Client: The target is a bacterial NAD(P)H-dependent oxidoreductase. Where does my 68-residue minibinder sit on it?

Target: MIKIGVIAGSTRPGRRALDVANWVLDVAGMRGDAVFELVDIQEYKLPLLDEPVPPSMGQYTQPHTKVWSAKIAGFDGFVFVTPEYNHGTSGALKNAIDFLFKEWNDKAAGFVSYGSIGGARAVESLRLVMGELMVADVRAQVMLTLRDDWQEHAFKPREHHEQALDTLLDQVVAWSRALKTLRHDAEQPALADAPQLAPELAAEAPPPGRRVGSM

Starting binder: MDEIEALYRSVSAGADAEARKIARRRFMRYLQRQLALDRNELSGAEIARIERLLRELSIEDAEAEAAA

Here is the predicted structure of the unmutated complex.
């Protein structure tokens, strides 16, 4: 079973990322080909990166890093929901990404972005980041403009956005399956597939976000 | 398929016309995806049922659009 994290990539008060991420989950719930889970980075309460050793070394010391690592390690792929702030992705999303390295590796991703020109520049900056993280980002994306896709502050996606999102999810699921095979071929048997937190730390982790799809 | 169809029928029994339209179109895309990706795993009876459902849903969609 393929598991996809739908990452709400902003912590700004009044952020639109949650409405957009929930729309992604609404569409994903009518698919039947993967489990999709909302991952709201705000719930993980990550400070600015405070790990003393580079994430590529995998030697995390902070409880918040270990909780975040265990969550991300459990997904086969991602949908990043991002605003465009000052021509880039949100600082909060970039910081959350920067905490980890191996947990991203050999997984697929796709982007749903929003902003005055649809968040296009934020997505391009993240594609460079995906290359460093050995993440296979799919070509399809969804761009939402503040002028056209919100009416009186209500998010109003249209039919062509629904179609574009399904195309994006097709690609993310297909590539996630392929890359899962790569990870299994390179690893020892299934004992390495399920990261475990110490019980004390697991009790302090945020509850799982909204989940849809085959459970 | 029964789980996704049950979800569709639950929403389509409600009073909200916009919600019914959205759910109908999502279900049609689901059925189209089944035919495009999983055809070799479907029986002839299952294919025929899906094709009939798609025709019925397309007619419902066209009628709802014309009435709006």
């Amino acid at each position: 079973m393929i598991k996809i994290g739908v990452i709400a990539g902003s912590t700004r008060p009044g952020r639109r990322a949650l409405d957009v991420a929930n729309w992604v989950l609404d569409v994903a719930g009518m698919r039947g080909d993967a489990v999709f889970e909302l991952v709201d980075i705000q719930e993980y309460k990550l400070p600015l990166l405070d790990e003393p050793v580079p994430p590529s070394m995998g030697q995390y010391t902070q409880p918040h890093t270990k909780v975040w690592s265990a969550k991300i390690a459990g997904f086969d792929g991602f949908v990043f929901v991002t605003p465009e702030y000052n021509h880039g992705t949100s600082g909060a999303l970039k910081n959350a990404i920067d905490f980890l390295f191996k947990e991203w590796n050999d997984k697929a991703a796709g982007f749903v972005s929003y902003g005055s020109i649809g968040g296009a520049r934020a997505v391009e900056s993240l594609r460079l980041v995906m290359g460093e993280l050995m993440v296979a980002d799919v070509r399809a994306q969804v761009m939402l403009t503040l002028r056209d896709d919100w009416q009186e502050h209500a998010f109003k996606p249209r039919e062509h956005h629904e179609q574009a999102l399904d195309t994006l999810l097709d690609q993310v699921v297909a590539w996630s399956r392929a890359l899962k095979t790569l990870r299994h071929d390179a690893e020892q048997p299934a004992l390495a597939d399920a990261p475990q937190l110490a019980p004390e730390l697991a009790a302090e982790a945020p509850p799982p976000g909204r989940r849809v799809g085959s459970m | 398929m029964d789980e996704i169809e049950a979800l569709y029928r639950s929403v389509s029994a409600g009073a909200d016309a916009e919600a019914r339209k959205i759910a109908r179109r999502r279900f049609m895309r689901y059925l189209q995806r089944q035919l495009a990706l999983d055809r070799n795993e479907l029986s002839g009876a299952e294919i025929a049922r899906i094709e009939r459902l798609l025709r019925e849903l397309s007619i419902e969609d066209a009628e709802a659009e014309a009435a709006a």

Consultant: On a mostly helical site, where the target's M30 and R31 lie beside an acidic stretch of E159, E162, D166 and D170. The binder's I4 and L7, in helix 1, gather around M30 with R26 and F27 from helix 2. Its Y30 rests on R31, while R26, R29 and R33 pair with the acids. All structures and binding outcomes here are computed predictions, not measurements.

Client: How does A36R change affinity for the target?

Consultant: It is predicted to raise it. The helix 2 alanine has no stable contact, whereas arginine reaches target D170 to form a salt bridge, the likely source of the gain. Binder R29 also settles against target E162. This design becomes the baseline.

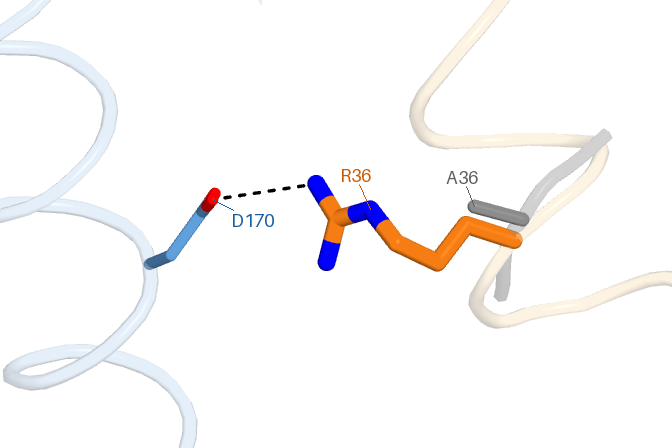
A36R beside target D170, with the old side chain gray, the new one orange and target residues blue. These views use one predicted model apiece and draw its polar contacts as dashes; the discussion ignores those that don't recur across predictions.

Client: How does L7E/R29K bind compared with the baseline?

Consultant: Far more weakly, by prediction. In the baseline, binder L7 lies against target M30, and R29 bridges to the target's E159, E162 and D166. The variant has no reliable placement. A charge beside methionine could hurt, as could losing arginine's broad charged group.

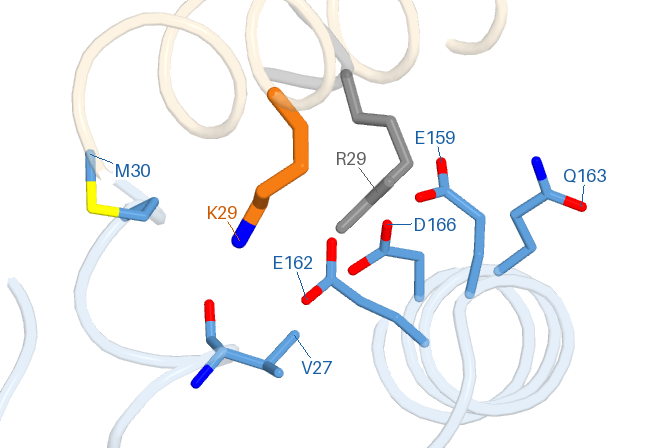
R29K with target E159, E162, Q163 and D166.

Client: Will K21R let the binder engage more strongly?

Consultant: No, predicted binding is about as strong. Neither side chain at this helix 2 position keeps contact with the target, and K21 stays.

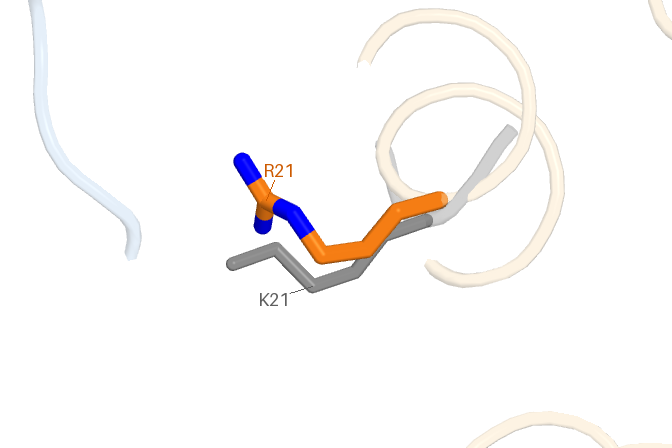
K21R, with no target residue near enough to draw.

Client: Where does R25I/R33K land relative to the baseline?

Consultant: Far below it in the predictions, with no dependable binding position. Both helix 2 arginines form salt bridges in the baseline, R25 with target E159 and R33 with target D166 and D170. Isoleucine removes a charge and lysine shortens the reach, so either could be responsible.

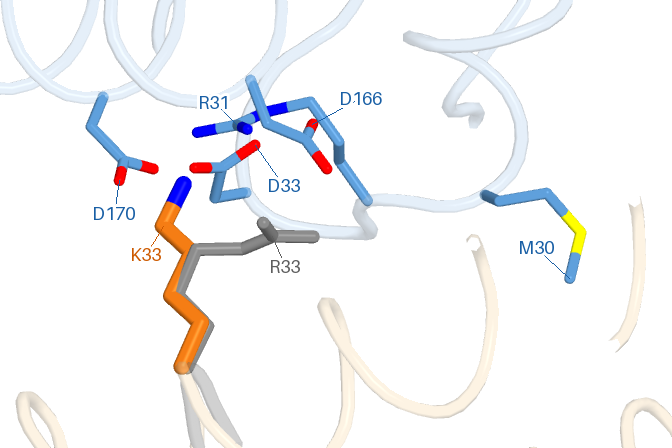
R33K laid onto the baseline pose, near target R31, D166 and D170.

Client: Tighter or looser binding after F27L?

Consultant: Much looser is the prediction. Binder F27 presses against target M30, and with leucine the complex becomes uncertain. Methionine packs well against aromatic rings, and the smaller leucine may leave that space underfilled.

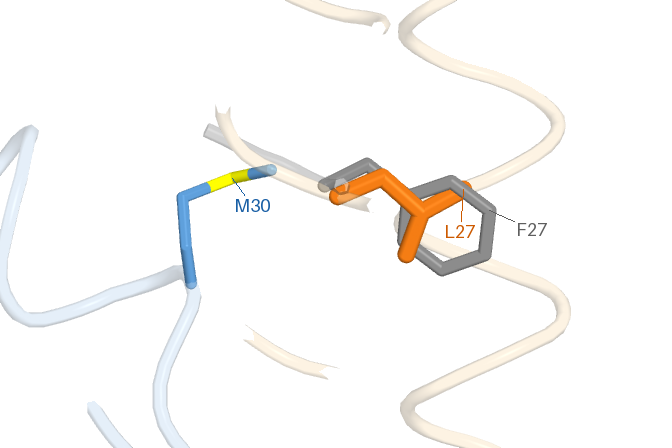
F27L beside target M30.

Client: What does A19Q do to affinity?

Consultant: It is expected to leave it about unchanged. Neither residue at this helix 2 position holds a target contact. Binder Y8 comes to rest on target M30 without evident benefit, so the baseline stands.

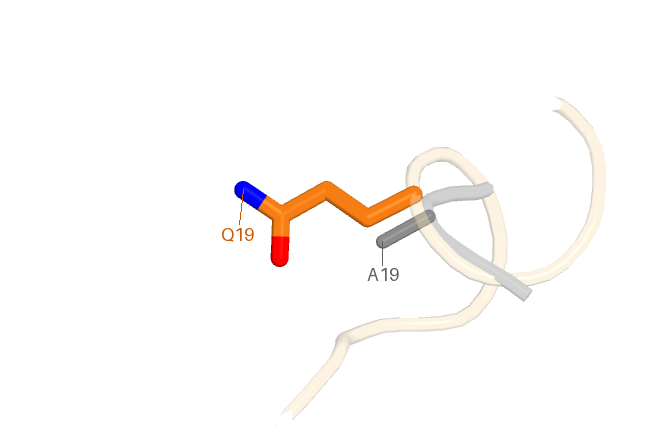
A19Q, with no target residue within drawing range.

Client: Describe how Y8V/Y30W binds compared with the baseline.

Consultant: Much more weakly, as modelled. Binder Y8 only grazes target M30, while Y30 leans on target R31. Tryptophan may be too bulky there, or valine may weaken helix 1, but the variant is placed too uncertainly to tell.

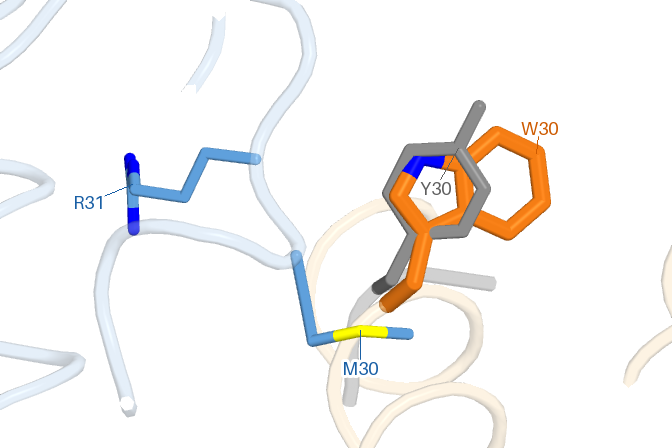
Y30W with target M30 and R31.

Client: Will F27M/Y30F engage the target more strongly?

Consultant: No, far less strongly, according to the prediction. Yet binder M27 still meets target M30, and F30 keeps target R31 while adding target D33. The contacts don't explain the drop, though losing the ring at 27 or the hydroxyl at 30 might.

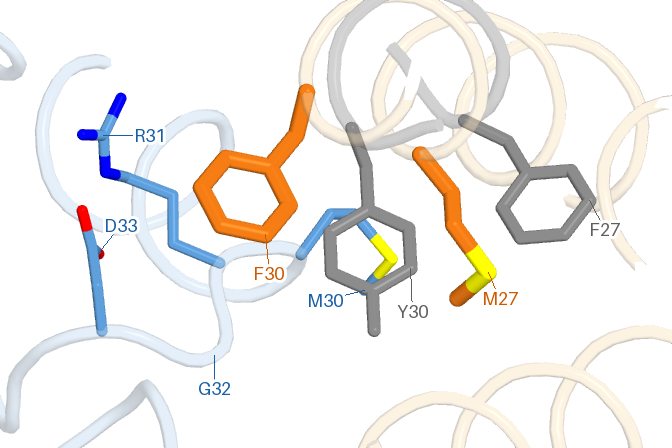
F27M/Y30F with target M30, R31, G32 and D33.

Client: Where does R26F land?

Consultant: Far below the baseline in predicted binding, with no trustworthy pose. Binder R26 does two jobs, lying along the target's D26, V27 and M30 and forming a salt bridge with its E162. Phenylalanine offers packing surface but cannot pair with an acid, which may explain the loss.

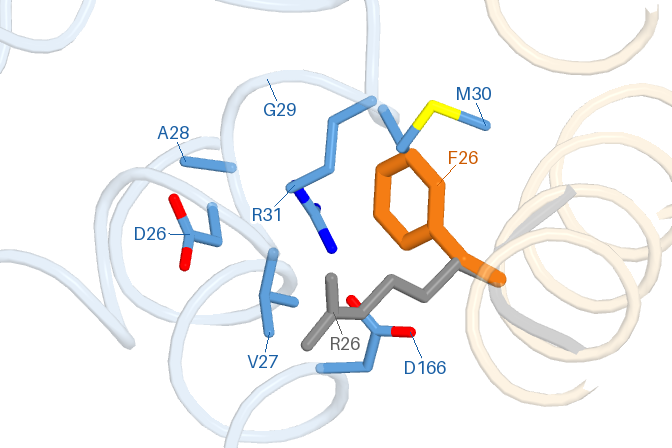
R26F overlaid on the baseline pose, near target D26, V27 and M30.

Client: Tighter or looser after A23L/N40G?

Consultant: Tighter, as computed. In helix 2, position 23 only brushes target M30 before and after, and position 40 has no lasting contact either way. Packing on M30 shifts, with binder Y8 joining while L7 and F27 drop away. That rearrangement might help, but neither change can take the credit alone. Both enter the baseline.

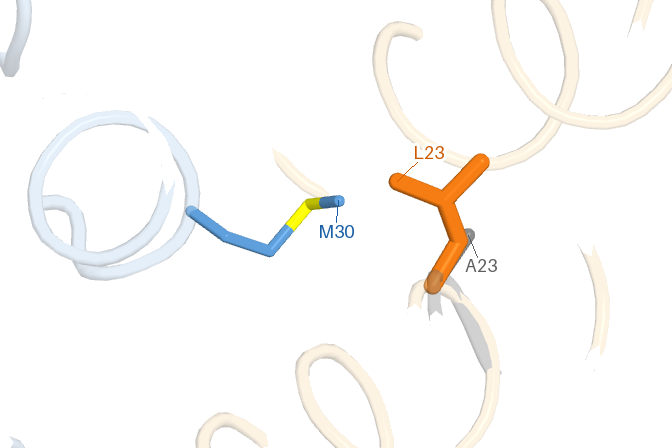
A23L beside target M30.

Client: How does R29K/Y30N change affinity?

Consultant: It is predicted to lower it sharply. Binder R29 pairs with target E159, E162 and D166, but lysine keeps only D166. Binder N30 retains tyrosine's contact with target R31, touches M30 and hydrogen-bonds to the target backbone at M30 and G32. Binder I4 and L7 also gain contacts, while R26 loses target D26. The additions apparently cannot offset the lost salt bridges, the lost ring, or both.

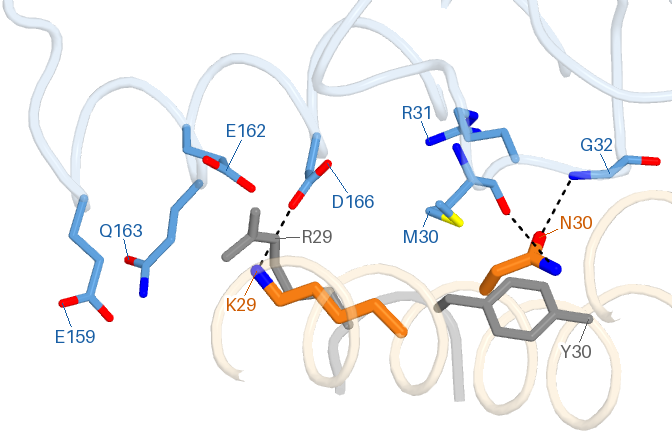
R29K/Y30N with target M30, R31, G32, E159, E162 and D166.

Client: How does L7S/I22E compare with the baseline?

Consultant: Its modelled binding is far weaker, and it finds no convincing position. In this baseline, binder L7 just skims target G29, and I22 skims target E162. Glutamate might be repelled by that acid, and removing hydrophobic side chains might loosen the binder's own fold.

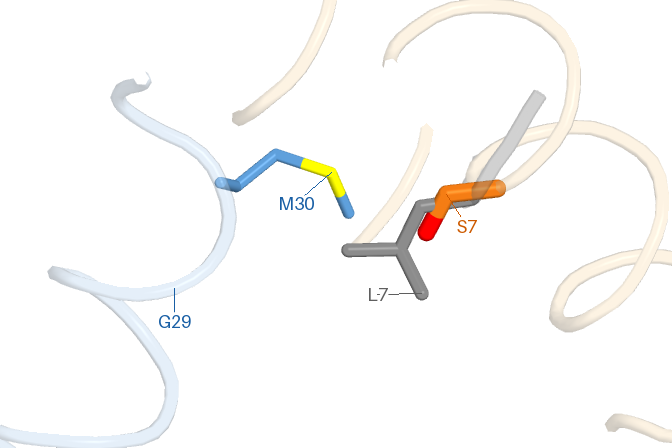
L7S laid onto the baseline pose, beside target G29 and M30.

Client: Will I4L/Y8E give a stronger hold?

Consultant: No, a far weaker one is expected, with the pose unresolved. Binder I4 fits against the target's M30, R31 and G32, and Y8 also rests on M30. Leucine's different branching may spoil that fit, or glutamate may suit the nonpolar methionine poorly.

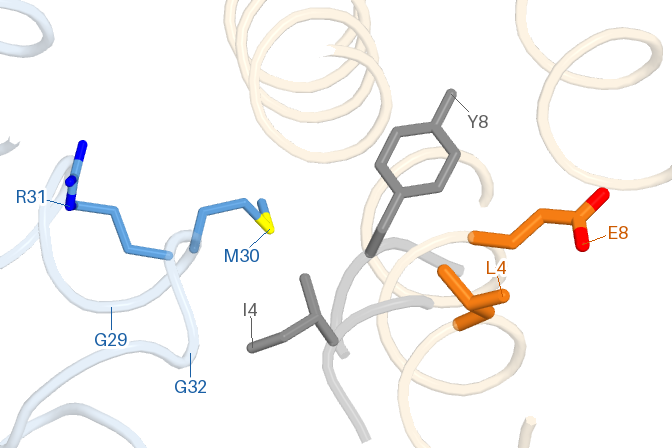
I4L/Y8E overlaid on the baseline pose, with target G29, M30, R31 and G32.

Client: Where does R33W fall relative to the baseline?

Consultant: Far below it, by prediction, with no reliable pose. Here binder R33 lies against target R31 despite their like charges, so removing its charge might look attractive. But it bridges to target D166 and D170 in earlier baselines, suggesting that this spot suits a long, flexible cation better than a bulky ring.

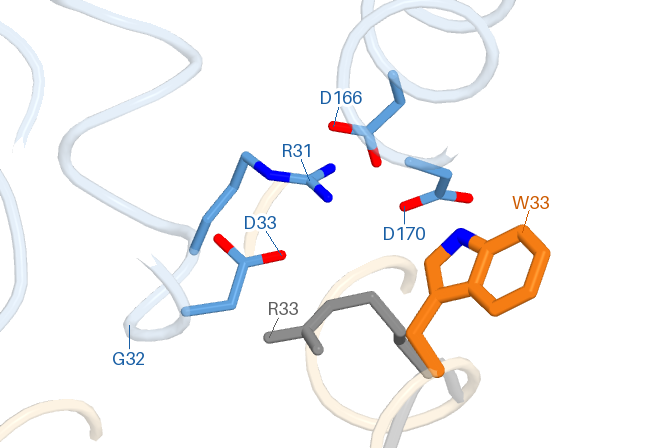
R33W laid onto the baseline pose, near target R31, D33, D166 and D170.

Client: Tighter or looser with R26H/R29K?

Consultant: Much looser in the predictions, and the binder cannot be placed with confidence. Both baseline arginines pair with target E162, and R29 also reaches target E159 and D166. Histidine is shorter and mostly neutral, and lysine offers fewer hydrogen bonds, so together they probably weaken that network.

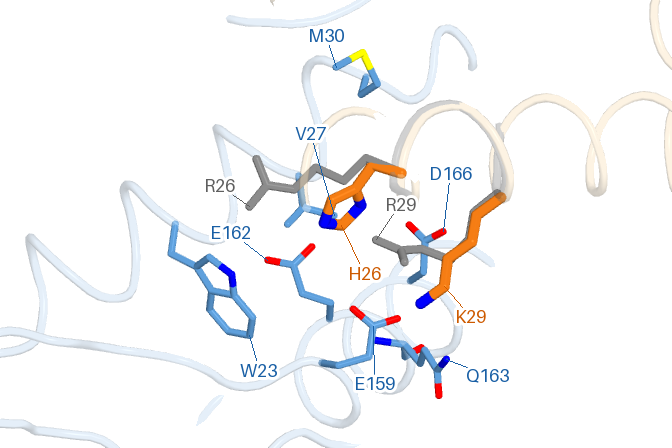
R26H/R29K overlaid on the baseline pose, with target V27, M30, E159, E162 and D166.

Client: How does R9L/Q34R affect affinity?

Consultant: It raises the predicted affinity. Neither position 9 in helix 1 nor 34 in helix 2 has a steady target contact, before or after, so the contacts offer no explanation. The pair joins the baseline.

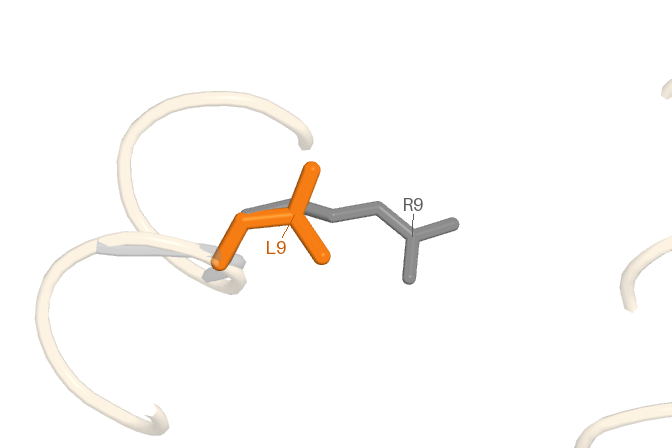
R9L, with no target residue close enough to show.

Client: Describe how A19N/A68E binds against that baseline.

Consultant: About equally well, as modelled. Binder position 19 in helix 2 and position 68 at the chain's end hold no target contact in either design. Neither change is kept.

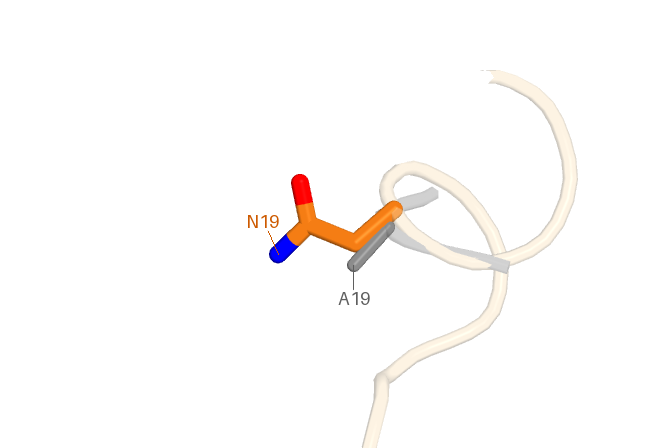
A19N, with no target residue near enough to appear.

Client: Which design is best overall?

Consultant: The one carrying R9L/A23L/Q34R/A36R/N40G. It is predicted to bind far better than the start, with a confidently modelled interface.

Its sequence: MDEIEALYLSVSAGADAEARKILRRRFMRYLQRRLRLDRGELSGAEIARIERLLRELSIEDAEAEAAA

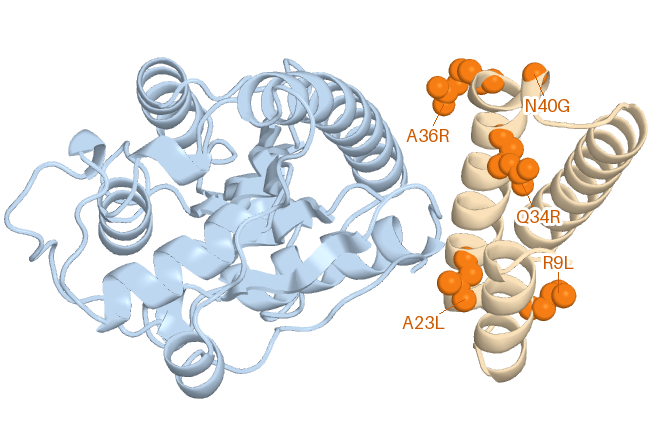
The whole final complex, with the target pale blue, the binder pale orange and side chains that differ from the start as orange spheres.

Client: So what does this target want from a binder?

Consultant: The predictions favor arginines along helix 2, facing the target's acids. In the best design, binder R26 pairs with E162, R29 with E159 and E162, R33 with D166 and D170, and R36 with D170. A36R is the only gain traced to a single change.

They also favor close packing around the target's M30 and R31, supplied by the binder's branched I4, aromatic Y30 and the long stem of R26. Binder E3 adds a hydrogen bond to target S214. Phenylalanine is preferred over leucine at binder position 27, although its M30 contact does not persist in the best design.

The predictions argue against aromatic replacements for binder R26 or R33. Designs with lysine at 29 or 33, substitutes for Y30, or polar residues at 7 also fare much worse, though those changes always come paired with another, so the blame is less certain.